Mutational analysis of a minibinder designed against mosquito AGAP007594-PA

The target was AGAP007594-PA, a protein from mosquitoes (Culicidae), represented by a sequence that may cover only one domain: MESIWENISTALELAPDTADRWLAKLRAQYTQSHRHYHTESELIRRKVPHLTGASVCIQLAALFQYYHFEADKDCVARNCETVGEFFADAQIENKTLEANVKRLLGDLQMEAGDLSEDDVQYFQDLDLLVLGIPAEEYKQYTQQLRNECPEEDVSSYDKMRLKLLQALSRIPSIYMTAQFSERFESAARTNIEQEIKDLQSK

Its binding site was made up of helices and loops, and mixed hydrophobic side chains with charged ones. The starting design was a 74-residue minibinder with three helices: SEEEAEARAEEAMNMNIKTVRDVLDMLKAGETYNPGLAREVARWLWGLANPGSKGYEELMELYEEVLEEVERLN

This is the structural model for those sequences.
Amino acid sequence: MESIWENISTALELAPDTADRWLAKLRAQYTQSHRHYHTESELIRRKVPHLTGASVCIQLAALFQYYHFEADKDCVARNCETVGEFFADAQIENKTLEANVKRLLGDLQMEAGDLSEDDVQYFQDLDLLVLGIPAEEYKQYTQQLRNECPEEDVSSYDKMRLKLLQALSRIPSIYMTAQFSERFESAARTNIEQEIKDLQSK
Amino acid sequence: SEEEAEARAEEAMNMNIKTVRDVLDMLKAGETYNPGLAREVARWLWGLANPGSKGYEELMELYEEVLEEVERLN
């Protein structure tokens, strides 16, 4: 996280105190005890290698996308508010960048903007990258996600997870970019098919 | 062939529409406690659709309905 935040801080010319406060805020959220997959360590392991050299817009979106996270809620509106608070507190006068980050966080359809199609596709593929990791690590990931679900909701979680995986198995292409498709598509489909079988045997 | 590719694209769009409709029906029935994941499914399937393809507007309308139900449940 720190290397990506240093790049953001340099690109946006953040005051050192502001950069330090917001890094601390980000780390405090990512270390919450209910997080098992949506942690700083999993962000570093899974996403940071693909954020190095990415646009500041994608880097900001990747860090703020799960700033608020509760497995049984949609946190998009709260995360967009937090982005707005960051831009205001840091005195960043770039309304286009702020709007583009918020669109990546939640709602691609609500407003026309100047957000590039390439950035949209890359960010979406980045969120789905974990599907194509090695099978042993994929099984760890599925357990981490399930452990984030409140105990009373686990049966409903498995039902929704199964529907999601069945949907992904039927679409012609999980990944939008050639880079992610060439590297991850085959492994992702194998992992998804295996998890579907496991869920159906419960 | 081009005819086979066209048939696959139409089938994929029909499956996306069906899947997002199933997600919407689950939200309306109160059968899910993860509205954020349901919205992400709808967003991903809509985001993977080609603008201007047959059925894109129907998929977009379904995605908008999912957003409304997620907001109601939050």

Helix 1 of the binder lay along target residues M160 to P172, while helix 2 ran from the target loop at D72 to D74 across to L128, L164 and M176. Each variant was made from the current lead, initially the starting design, and compared with it. All structures and effects described here came from computational prediction, and none was measured.

The predicted change in binding for N16E was a decrease. In helix 1, N16 had only grazed target I171, and with glutamate the binder could not be placed reliably. A charge may be unwelcome beside that hydrophobic side chain, although there were no dependable new contacts to support this reading.

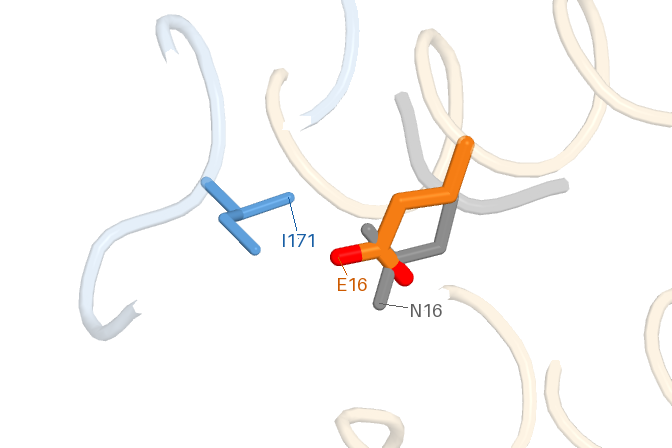
N16E beside target I171, with the old side chain in gray, the new one in orange and the target in blue. Here and below, any dashes link polar atoms that lie close in one sampled model; the text counts only contacts that most of the models share.

In the model, L48T left the binder about as sticky toward the target as before. Threonine kept the contact that this helix 2 leucine had made with target M176. Elsewhere, binder W44 gained packing against target L168, while binder R43 lost its salt bridge to target D127. These changes may have offset one another, and leucine was retained.

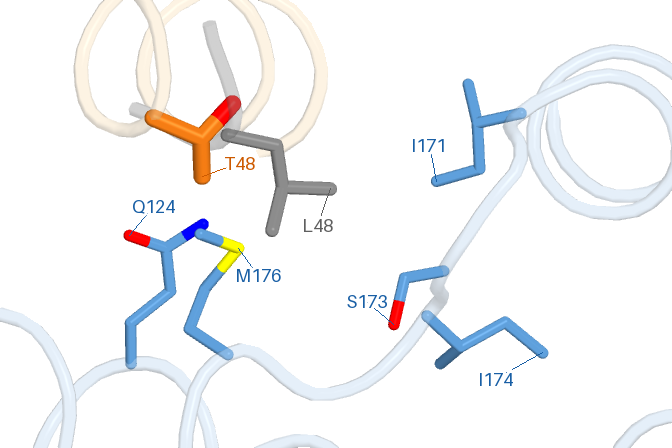
L48T with target Q124, I171, S173, I174 and M176.

Predicted affinity following E40R fell relative to the current lead. E40, in helix 2, sat close to the like charge of target D127, so a positive residue might have seemed a better match. Instead, no dependable binding arrangement emerged. Arginine may have been too long for the space, a cost that charge alone would not reveal.

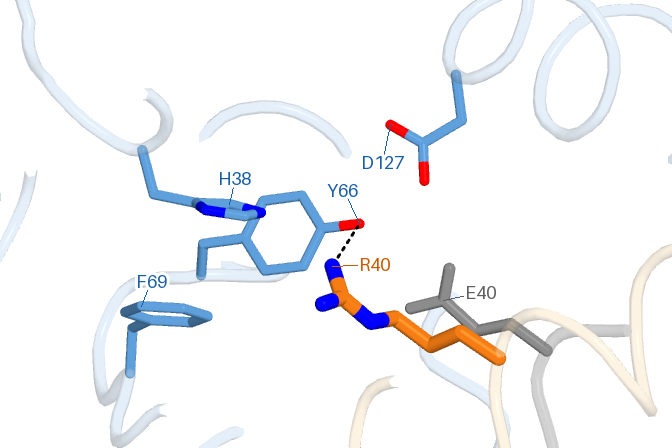
E40R with target H38, Y66, F69 and D127.

With L37F, affinity was expected to increase. The helix 2 leucine had rested on target M160, and phenylalanine preserved that contact while also reaching Y157. Aromatic rings pack well against both methionine and tyrosine, so the larger side chain probably covered this surface more fully. The variant became the current lead.

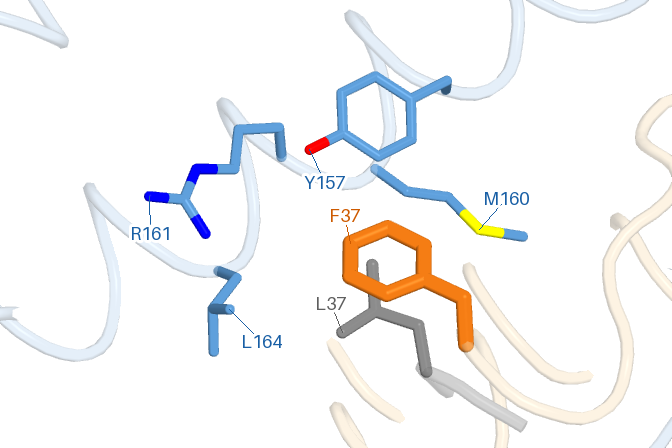
L37F with target Y157, M160, R161 and L164.

For L67D, the computed effect was weaker binding. L67 in helix 3 had packed against target L108, whereas aspartate found no consistent partner. The hydrogen bond from binder E40 to target Y66 and the salt bridge from binder R43 to target D127 also disappeared. A short, charged side chain presumably could not stand in for leucine on this nonpolar surface.

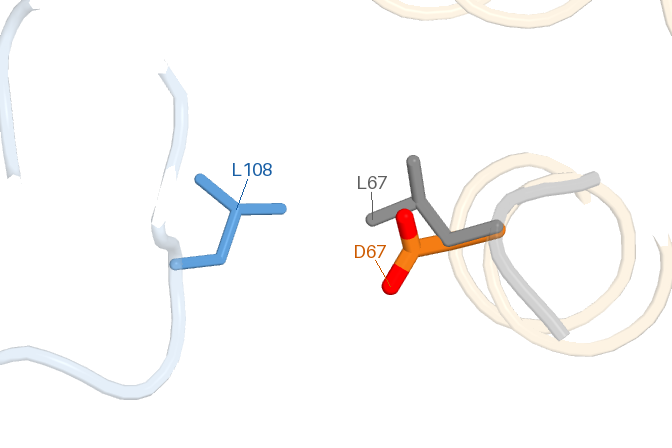
L67D beside target L108.

R43Y made the modelled binder hold the target less tightly. This helix 2 position exchanged its salt bridge with target D127 for a hydrogen bond to the backbone of target R103 and packing against G106 and L108. Binder L67, meanwhile, lost its own contact with L108. The new interactions apparently did not repay the loss of the old, and arginine stayed.

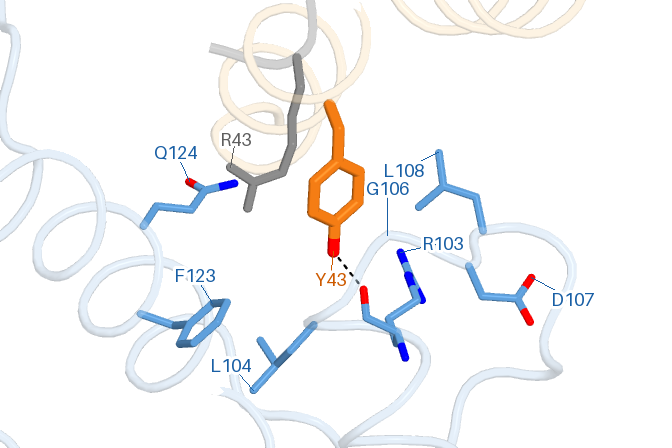
R43Y with target residues including R103, G106 and L108.

Against the current lead, predicted affinity after L45P decreased. The helix 2 leucine had lain against target A167, but proline met I171 in a shifted binding arrangement that lacked the hydrogen bond between binder E40 and target Y66. Proline has no backbone amide hydrogen and may have distorted a helix that supplied much of the interface.

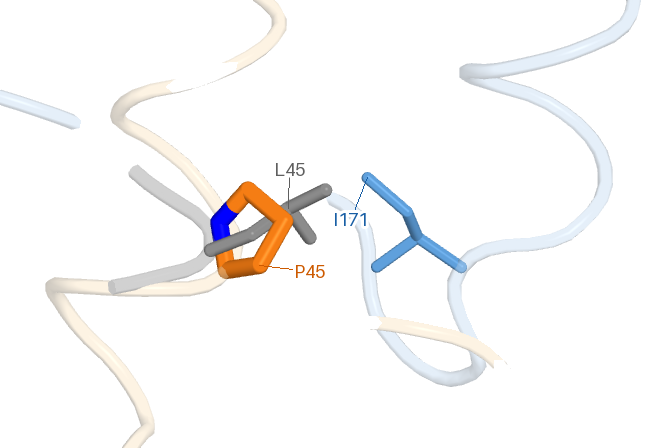
L45P near target I171, with the old binder superimposed on the new pose.

P35I was expected to raise affinity greatly. Isoleucine, near the start of helix 2, touched the same target residues as proline had, D72 and K73. Binder L48 gained contact with target L128, while binder N34 lost its hydrogen bond to the backbone of target A71. These contacts did not readily explain so large a gain, though restoring an amide hydrogen may have helped the backbone fit the target loop. P35I was carried forward with L37F.

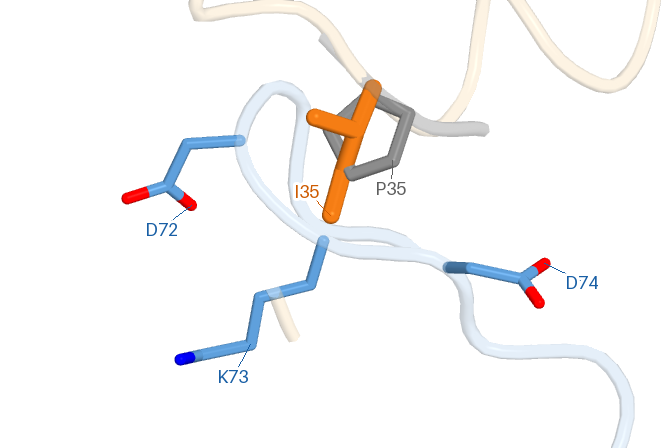
P35I with target D72, K73 and D74.

The predicted result of T32L was a large loss of binding. Both side chains, in the loop between helices 1 and 2, contacted target M160, but with leucine the binder moved on the target. Binder T19 left target K163 for A167 and I171, and binder M15 lost target A167. The loop may have needed a small polar residue to seat properly.

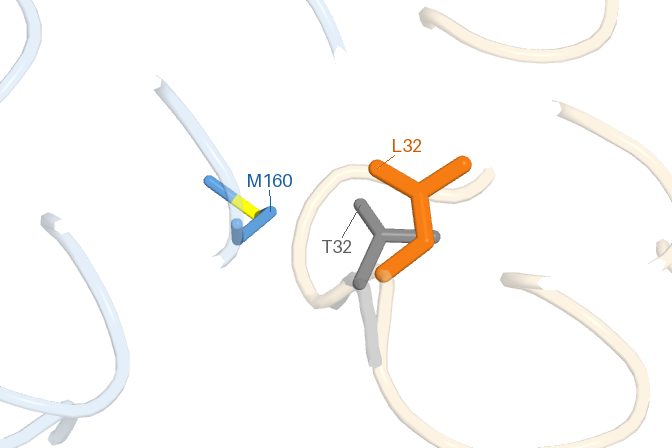
T32L near target M160, with the old binder overlaid on the new pose.

As modelled, E31R/L48F rendered the binder far less sticky, and no reliable complex was obtained. Loop residue E31 had formed a salt bridge with target K159 and a backbone hydrogen bond to S156, while binder L48 had nestled against target L128 and I171. Charge repulsion at the first position or crowding at the second could have been responsible, but the two could not be separated.

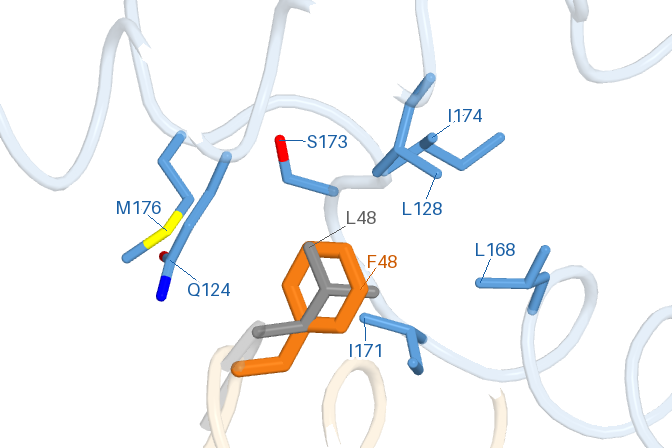
The L48F mutation of E31R/L48F, with target residues including L128, I171 and M176.

Computed affinity following M26Q dropped far below that of the current lead. M26 in helix 1 had packed against target K159 and M160, whereas glutamine only brushed M160, and the salt bridge from binder E31 to K159 was lost. Glutamine is similar in length to methionine, which suggested that its polar amide was the poor match.

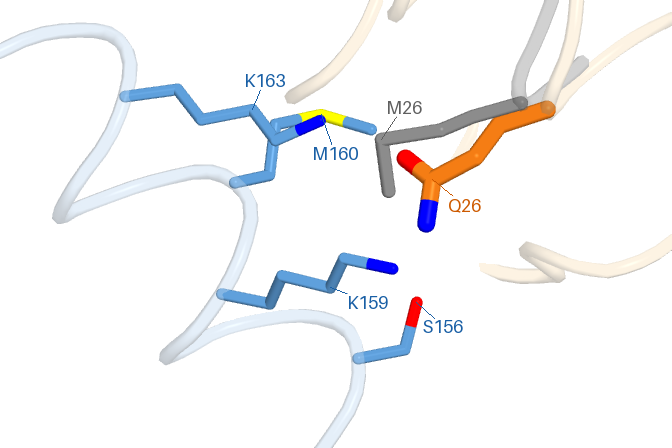
M26Q with target S156, K159, M160 and K163.

With M26L, affinity was expected to fall steeply. Leucine kept target M160 but exchanged K159 for K163, and the binder shifted, losing the contacts of its M15 with target A167 and its T19 with target K163. Taken with M26Q, this implied that the position depended on methionine's flexible, unbranched shape as well as its nonpolar character.

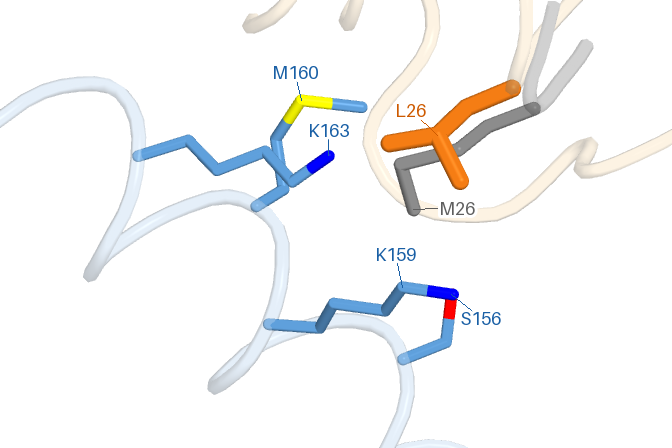
M26L with target S156, K159, M160 and K163.

The predicted change in binding for Y33F was negligible. This loop residue lay against target D153 in both forms, and the phenylalanine variant added a backbone hydrogen bond to it. The tyrosine hydroxyl therefore seemed to contribute little, and the current lead kept Y33.

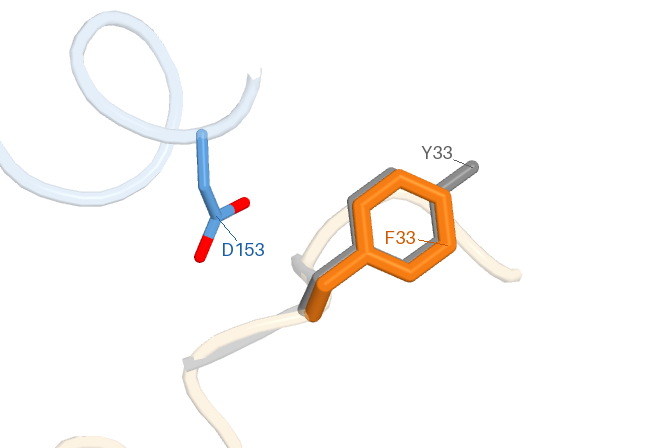
Y33F beside target D153.

D22E/L67P greatly loosened the binder's predicted hold on the target, leaving its placement uncertain. D22 in helix 1 had made a salt bridge with target K163, and L67 in helix 3 had contacted target L108. Glutamate keeps the charge but lengthens its reach, while proline tends to break a helix. The latter is chemically more drastic, but neither mutation was tested alone.

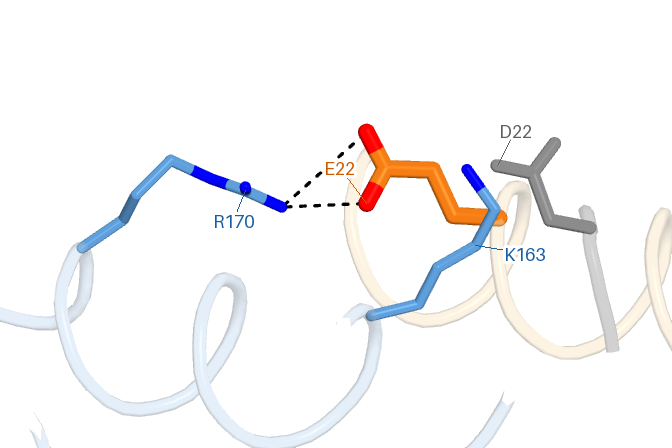
The D22E mutation of D22E/L67P, with target K163 and R170.

Relative to the current lead, modelled affinity after L45E/V70Y decreased sharply, and no trustworthy arrangement was found. Binder L45 had packed against target L164 and A167, and V70 in helix 3 against target D74. Burying a carboxylate on a hydrophobic surface may have been costly, as may fitting a tyrosine into the space of a valine. Their separate contributions remained unknown.

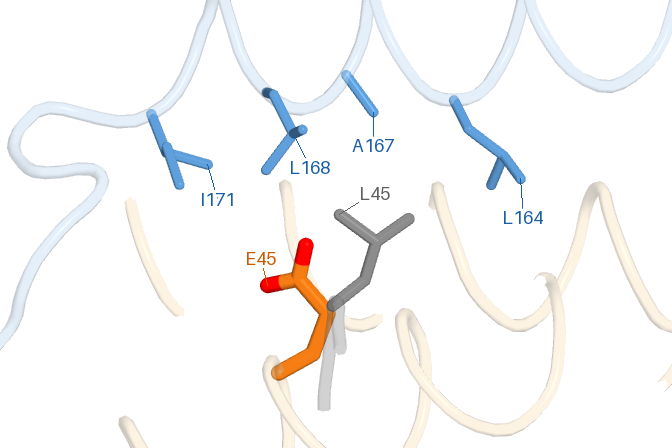
The L45E mutation of L45E/V70Y, with target L164, A167, L168 and I171.

M15F/G36N was expected to increase affinity. In helix 1, phenylalanine retained methionine's contacts with target A167 and R170 and added Q166. In helix 2, glycine had scarcely met the target loop, whereas asparagine packed against its F69 and A71 and formed backbone-to-backbone hydrogen bonds with A71 and K73. Either or both changes may have outweighed the lost salt bridge between binder E31 and target K159, and both entered the current lead.

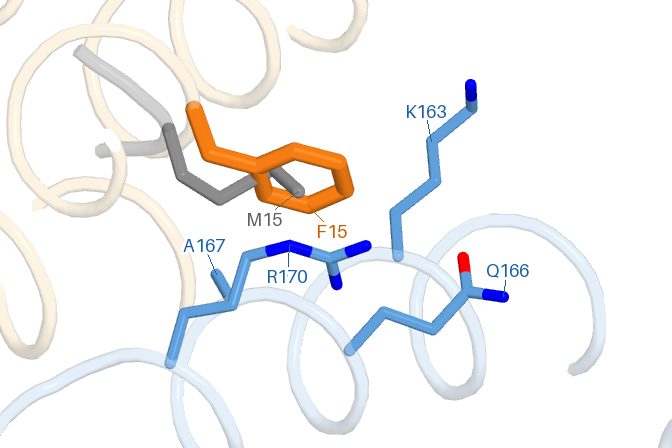
The M15F mutation of M15F/G36N, with target K163, Q166, A167 and R170.

For E31H, the computed outcome was a large decrease in binding. The loop glutamate had by then only glancing contact with target S156 and K159, and histidine formed a hydrogen bond to S156. However, binder M26, T32 and W44 lost their packing against target S156, M160 and L131, respectively. Accommodating the ring probably cost more in the surrounding interface than its hydrogen bond returned.

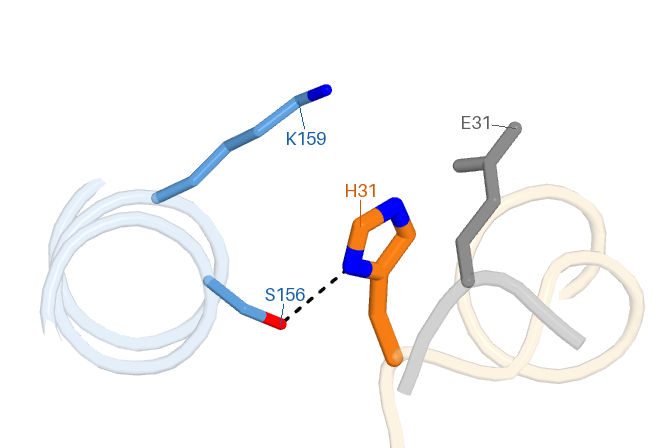
E31H with target S156 and K159.

In the prediction, F15A/L48H made the binder much less sticky. Alanine in helix 1 kept target R170 but no longer reached Q166 or A167. Histidine in helix 2 retained target I171 and I174, adding M176 and a hydrogen bond to the I174 backbone, but gave up L128. Reduced hydrophobic packing at either position could explain the loss, and the pair was not kept.

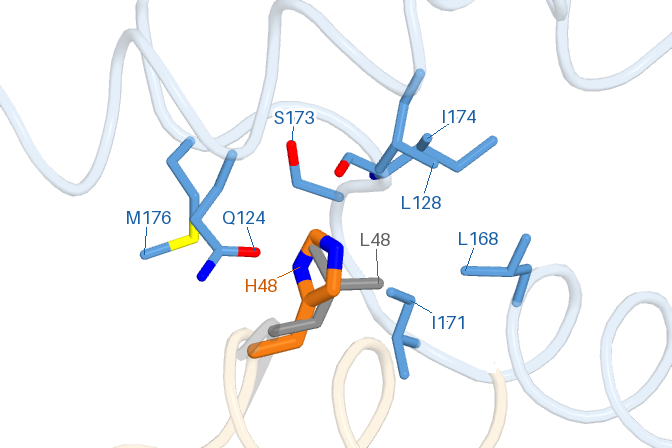
The L48H mutation of F15A/L48H, with target residues including L128, I171, I174 and M176.

The best design overall carried M15F/P35I/G36N/L37F and was predicted to bind far better than the starting design, with a confidently modelled interface. Its sequence was: SEEEAEARAEEAMNFNIKTVRDVLDMLKAGETYNINFAREVARWLWGLANPGSKGYEELMELYEEVLEEVERLN

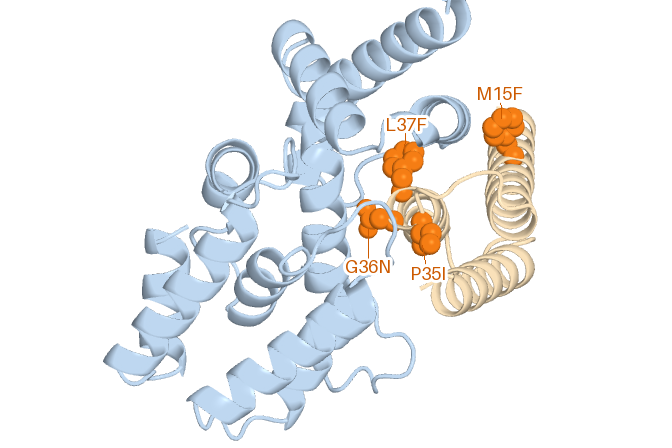
The final complex, with the target in pale blue, the binder in pale orange and the side chains of M15F/P35I/G36N/L37F as orange spheres.

The predictions favored a binder whose second helix began snugly against the target loop from F69 to D74. Isoleucine in place of proline at binder position 35 gave the largest gain, and in the final design both I35 and N36 hydrogen-bonded to that loop through the backbone. An aromatic residue at 37 suited target Y157 and M160. Further along, binder V41, W44, L45 and L48 covered the hydrophobic surface around target L128, L164 and I171, although threonine was tolerated at 48. Helix 1 was best served by methionine at 26 and carried phenylalanine at 15, whose benefit was seen only together with N36. Leucine at 67 supplied nonpolar contact with target L108.

Around this packing, the favored design paired binder D22, R39 and R43 with target K163, D74 and D127, respectively, and kept binder N16, E31, T32 and E40. The predictions argued against placing proline within the helices, putting charge against hydrophobic target residues, reversing the charge at 40, adding bulk at loop positions 31 and 32, and trading established packing or salt bridges for a new hydrogen bond.